The target is a type IV pilin from an unclassified Acinetobacter, possibly just one domain of the protein. Type IV pilins are the subunits of thin filaments on the bacterial surface. The site is a face of β-strands and the loops around it, and the binder is a 75-residue minibinder.

Target sequence: MKKSQLRAAQNDLVALSLVFENYYQRNLSYPNVDYADTNALIASTAFPQWSPSKKEIFEFSSAKVNAGKGYELLATAKSSSNLNGCILKITNTNTRTATTSCEGKTSW

Starting binder: SQDENLLRALREVFPETESPRVFVILAKIAKRMNFSSSLLRRIRRVIEEELRRLERRQGTEDEEVFRELEEIFSQ

The starting binder meets the site with helix 1, helix 2, the loop between them and the loop after helix 2. Each mutant is compared with its parent, the best design up to that point. All structures and outcomes here come from computation, not measurement.

## L26V

In the L26V mutant, the binder's predicted hold on the target is far weaker. Leu26, on helix 2, rests against target Leu74 and Ile87, a hydrophobic patch on the strands. With valine there is no reliable model of the complex, probably because the shorter side chain cannot reach this patch. Leu26 stays.

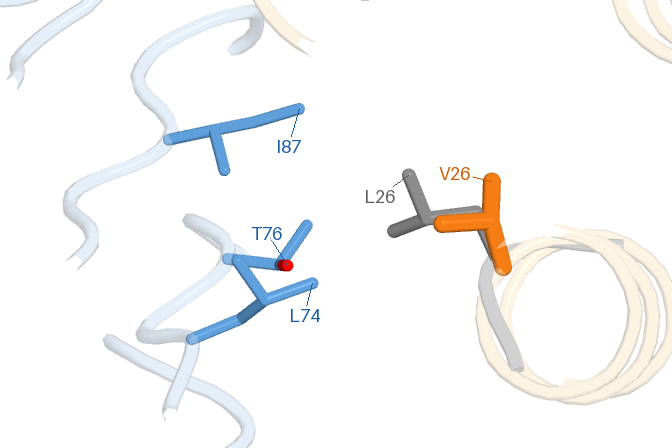
L26V beside target Leu74, Thr76 and Ile87, with the old side chain in gray, the new one in orange and target residues in blue. The close-ups each come from a single predicted structure, whose polar contacts are dashed; the description keeps to bonds found in a majority of the models.

## E12K

If E12K is made, the parent is expected to remain much the better binder. Glu12, on helix 1, lies against target Thr99 and hydrogen-bonds to both the backbone and side chain of Thr100. Lysine cannot accept hydrogen bonds as a carboxylate does, which may be why this mutant cannot be placed with confidence. It is dropped.

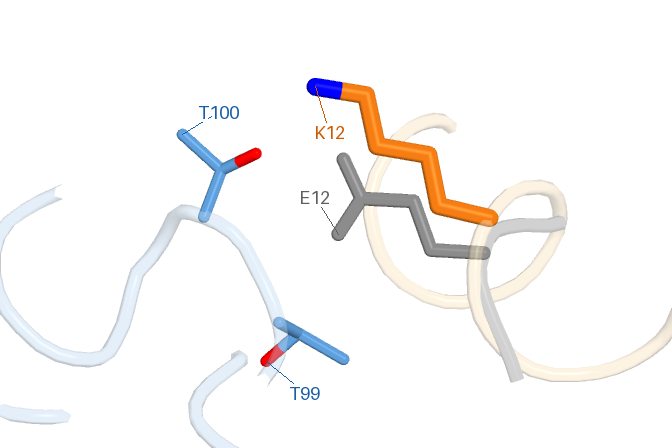
E12K laid onto the parent's pose, near target Thr99 and Thr100.

## I25Y

Introduced into the parent, I25Y produces a loss in predicted binding. Ile25, on helix 2, contacts target Asp34 and Ala63, whereas the mutant's placement is uncertain. The aromatic ring may be too bulky for the space, and isoleucine is retained.

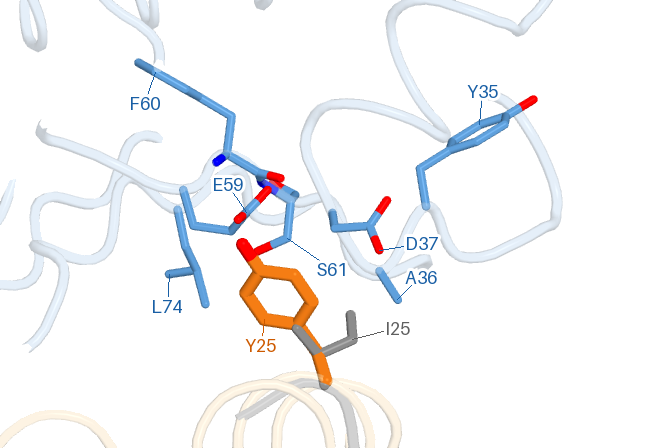
I25Y superimposed on the parent's pose, with target residues including Ala36, Glu59, Ser61 and Leu74.

## R32Y and F35R

R32Y with F35R: a far worse binder, by prediction. In the parent, Arg32 on helix 2 forms a salt bridge with target Asp37, and Phe35 in the following loop leans on target Ser79. The mutant yields no trustworthy complex. Losing the charge pair is a plausible cause, but the two effects cannot be separated. Neither mutation is kept.

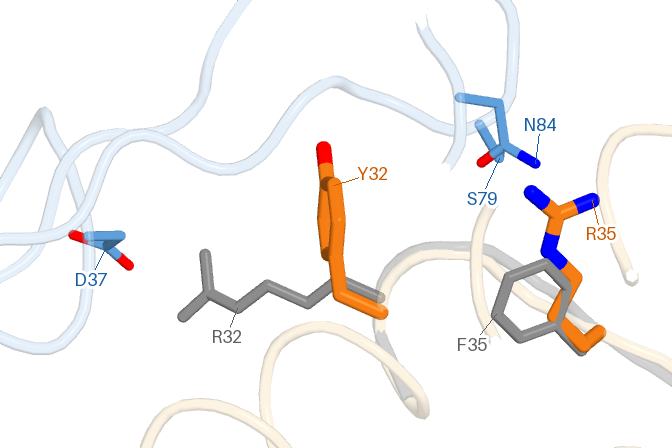
R32Y and F35R laid onto the parent's pose, near target Asp37, Ser79 and Asn84.

## E16S

The E16S form is predicted to grip the target about as tightly as the parent. Glu16, in the loop between the helices, hydrogen-bonds to target Lys89 through its own backbone. Serine preserves that bond and adds another from its side chain, apparently to little benefit. The parent stands.

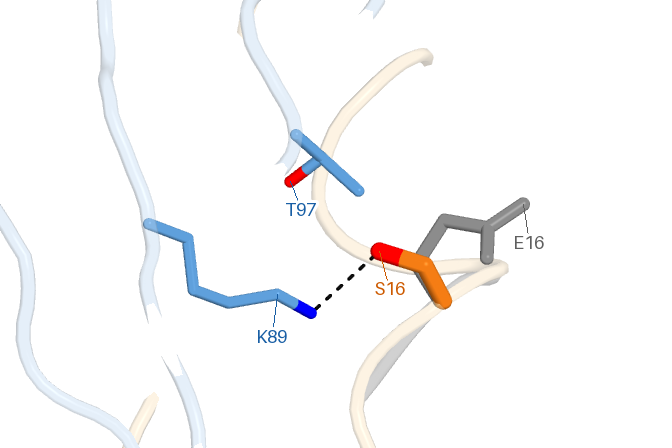
E16S beside target Lys89 and Thr97.

## N5R and F35Y

With N5R and F35Y together, the binder's computed hold is weaker. Asn5, on helix 1, only grazes target Asn84, Gly85 and Ser101, while Phe35 sits against target Ser79. The mutant has no dependable bound model, so its contacts cannot show which mutation is responsible. Both are discarded.

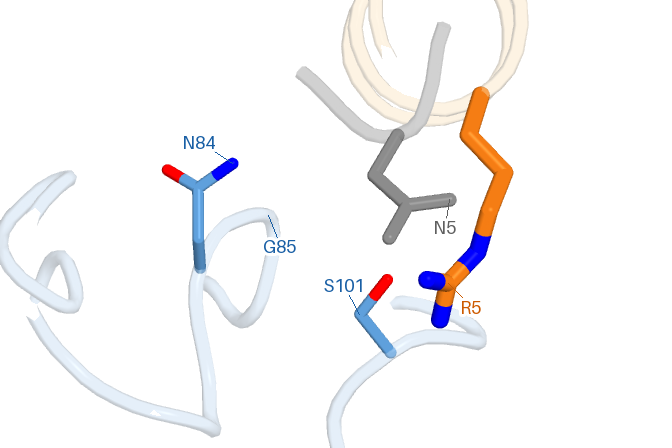
N5R superimposed on the parent's pose, near target Asn84, Gly85 and Ser101.

## A9G

If A9G is made, the parent is predicted to be outperformed by a wide margin. Ala9, on helix 1, presses against target Gly85, Ile87 and Thr99. Glycine only brushes them, but binder Arg8 and Glu12 both gain packing against target Thr100. Although glycine usually destabilizes a helix, removing the methyl group may let this one settle more closely onto the target. The A9G mutant becomes the parent.

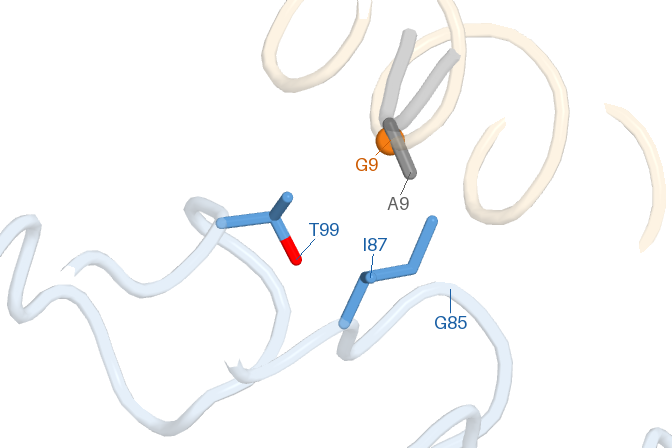
A9G beside target Gly85, Ile87 and Thr99.

## E16I

Added to the new parent, E16I produces a gain in predicted binding. The loop's backbone bond to target Lys89 persists, and isoleucine also packs against Lys89 and Thr97. Both have nonpolar carbons that a hydrophobic neighbor can cover. Since serine made little difference earlier, this spot seems to reward packing more than extra hydrogen bonding. E16I is carried forward.

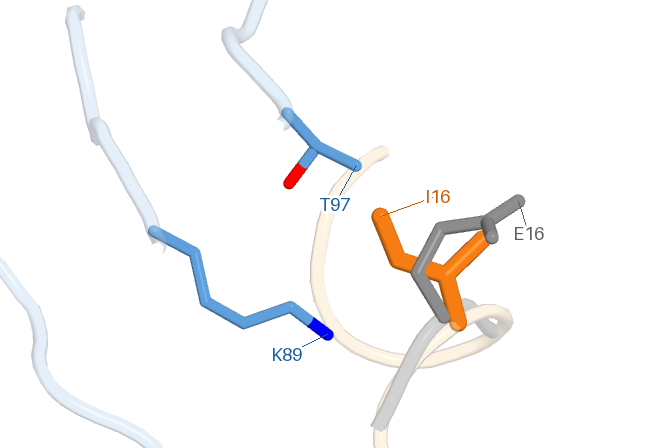
E16I beside target Lys89 and Thr97.

## N5A and M33E

N5A with M33E: a better predicted binder. Ala5 skims the same target residues as Asn5 did. Met33, in the loop after helix 2, lies on target Lys78 and Ser79, and its replacement glutamate hydrogen-bonds to the backbone and side chain of Ser79. Those bonds suit a polar loop, though this mutant alone cannot apportion the gain. Both mutations join the parent.

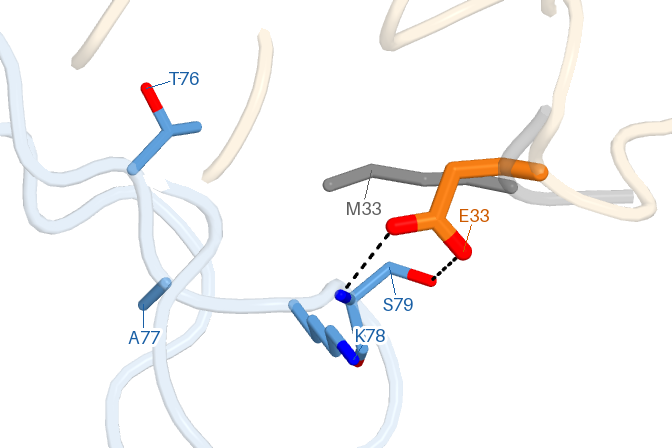
M33E beside target Thr76, Ala77, Lys78 and Ser79.

## S19N and V22T

The form carrying S19N and V22T is predicted to grip far less tightly. Ser19, in the connecting loop, hydrogen-bonds to the backbone of target Lys64 and, through its own backbone, to target Glu72. Asparagine keeps the first bond and touches target Val65, but loses the second. On helix 2, threonine trades Val22's faint contacts with target Ala63, Glu72 and Leu74 for a hydrogen bond to Glu72.

Nearby, binder Glu18 loses its backbone bond to Glu72, along with their close approach of like charges, and binder Ile16 stops packing against target Lys89. This suggests a displaced loop, which either mutation could cause. Neither is kept.

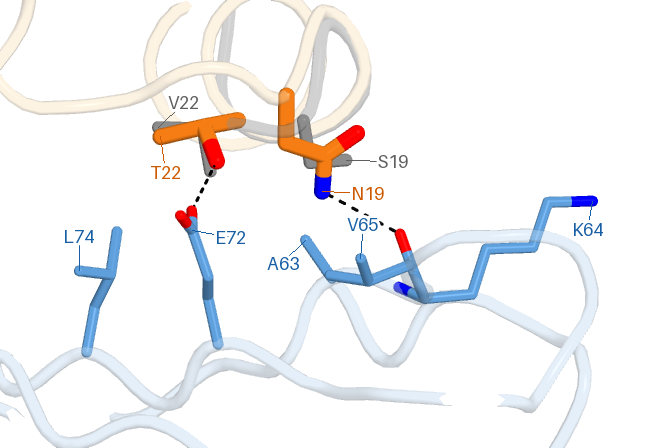
S19N and V22T among target Ala63, Lys64, Val65, Glu72 and Leu74.

## E18M

In the E18M mutant, the modelled hold is far weaker. Glu18, in the connecting loop, makes a backbone hydrogen bond to target Glu72, although their negative charges sit close together. Methionine removes that repulsion but hardly meets Glu72 or Lys89 on the target. The backbone bond disappears, as does binder Ile16's packing against Lys89. The loop's position may matter more than the charge mismatch, and Glu18 stays.

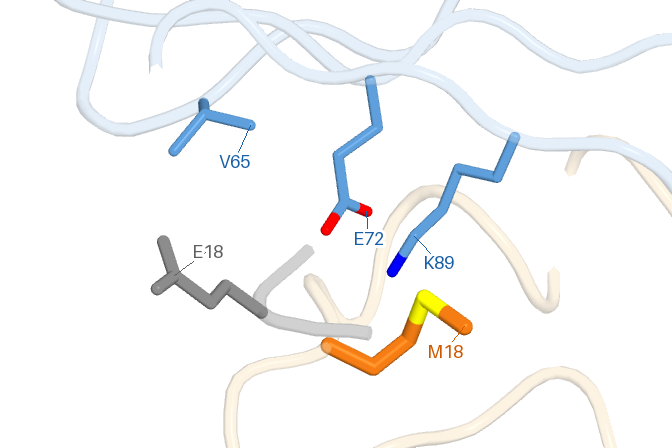
E18M beside target Val65, Glu72 and Lys89.

## E12L

If E12L is made, the parent is expected to be the better binder by far. Glu12 now packs against target Thr99 and Thr100 and still hydrogen-bonds to Thr100. Leucine could offer only packing, and gives no reliable complex. Together with E12K, this points to a need for a hydrogen-bond acceptor here. Glutamate is retained.

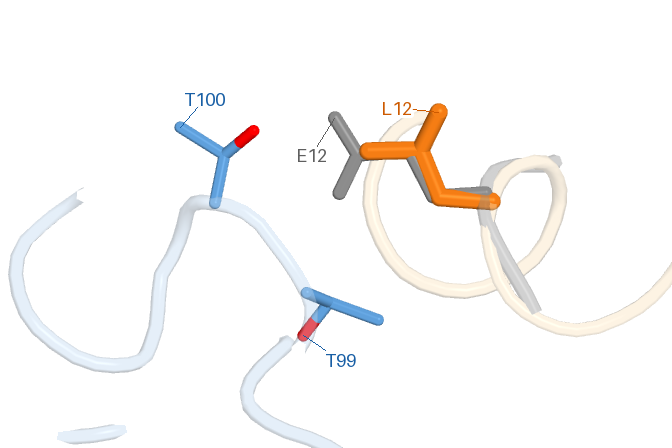
E12L laid onto the parent's pose, near target Thr99 and Thr100.

## E33S

Placed in the parent, E33S produces a large loss in computed binding. Glu33's hydrogen bonds to target Ser79 give way to a glancing contact. Serine is polar but probably too short to span the gap from the binder's loop. Glu33 stays.

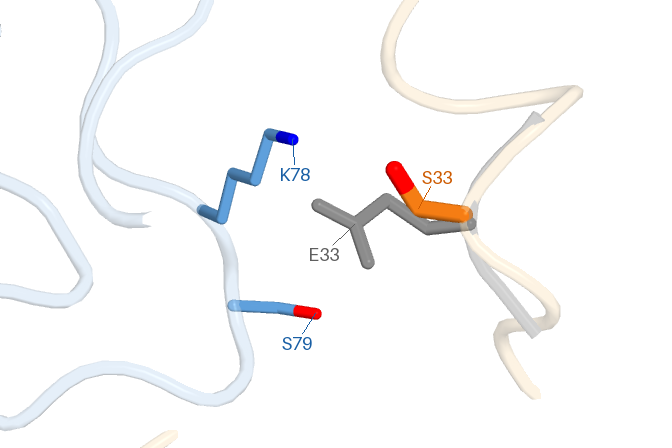
E33S beside target Lys78 and Ser79.

## R8N

R8N: essentially no change in predicted binding. In this parent, Arg8 on helix 1 only just reaches target Thr100, and asparagine makes no lasting contact. The position appears peripheral, and the parent is unchanged.

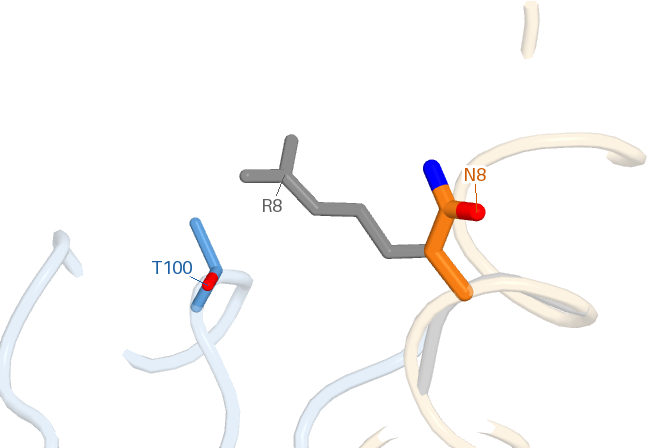
R8N near target Thr100.

## I16W and R21H

The form with I16W and R21H is predicted to grip much less tightly. Tryptophan keeps the loop's backbone bond to target Lys89 but loses isoleucine's packing against Lys89 and Thr97. On helix 2, histidine preserves Arg21's packing against target Asp34 and Lys64, while the salt bridge to Asp34 becomes a hydrogen bond. Either change could contribute, and both are dropped.

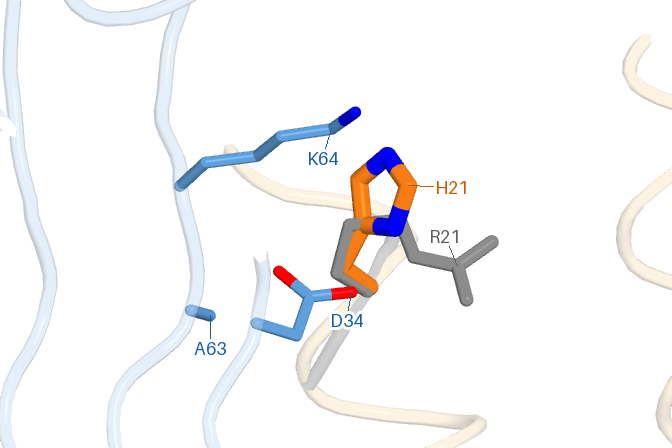
R21H beside target Asp34, Ala63 and Lys64.

## R21Y, A30Y and F35L

With R21Y, A30Y and F35L, the binder's predicted hold is stronger. Tyr21 gives up the salt bridge but still lies against target Asp34 and Lys64, so that charge pair seems dispensable here. Further along helix 2, Tyr30 lightly touches target Thr76 and Ala77, where alanine had no steady partner. In the loop, Leu35 makes less contact with target Ser79 than phenylalanine did.

Binder Ile25 also shifts from target Asp34 to Ser61, and binder Leu26 gains target Thr76. Helix 2 may therefore be better seated, though no single mutation can be credited. All three are kept.

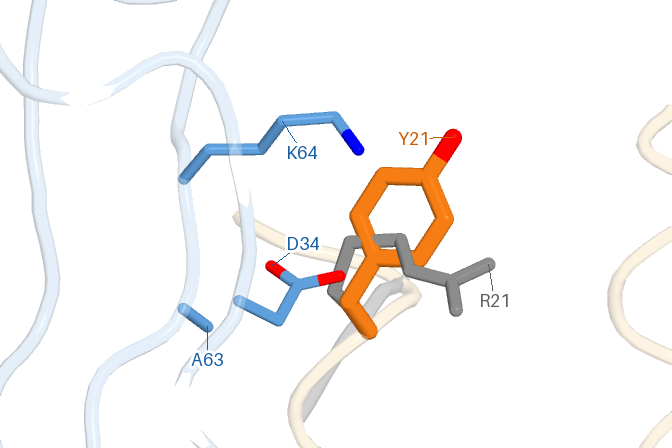
R21Y beside target Asp34, Ala63 and Lys64.

## The resulting design

The best design carries N5A, A9G, E16I, R21Y, A30Y, M33E and F35L. It is predicted to bind far better than the starting binder, and its interface is modelled with confidence.

Final binder: SQDEALLRGLREVFPITESPYVFVILAKIYKRENLSSSLLRRIRRVIEEELRRLERRQGTEDEEVFRELEEIFSQ

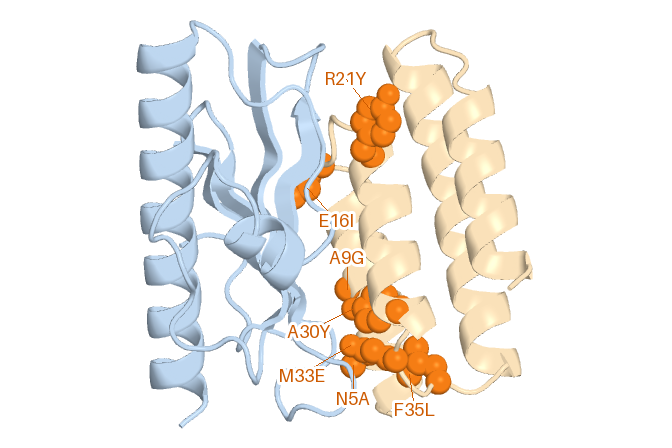
The final complex, with the target in pale blue, the binder in pale orange and side chains that differ from the start as orange spheres.

## What this target wants

The predictions favor aliphatic side chains over the strands: binder Val13 on target Ile87, and binder Val22, Ile25, Leu26 and Ile29 across the surface around target Ala63, Leu74 and Thr76. They also favor glycine at binder position 9 and a branched hydrophobic residue, isoleucine, at 16. At the flanking loops they prefer long hydrogen-bond acceptors, with binder Glu12 reaching target Thr100 and binder Glu33 reaching target Ser79. The favored design keeps Arg32 paired with target Asp37, Tyr21 against target Asp34 and Lys64, and the backbones of Glu18 and Ser19 bonded to target Glu72.

In the binder, the predictions argue against shortening Leu26, putting a bulky ring at 25, removing the carboxylate at 12 or 33, or disturbing the connecting loop, even to relieve an apparent charge repulsion.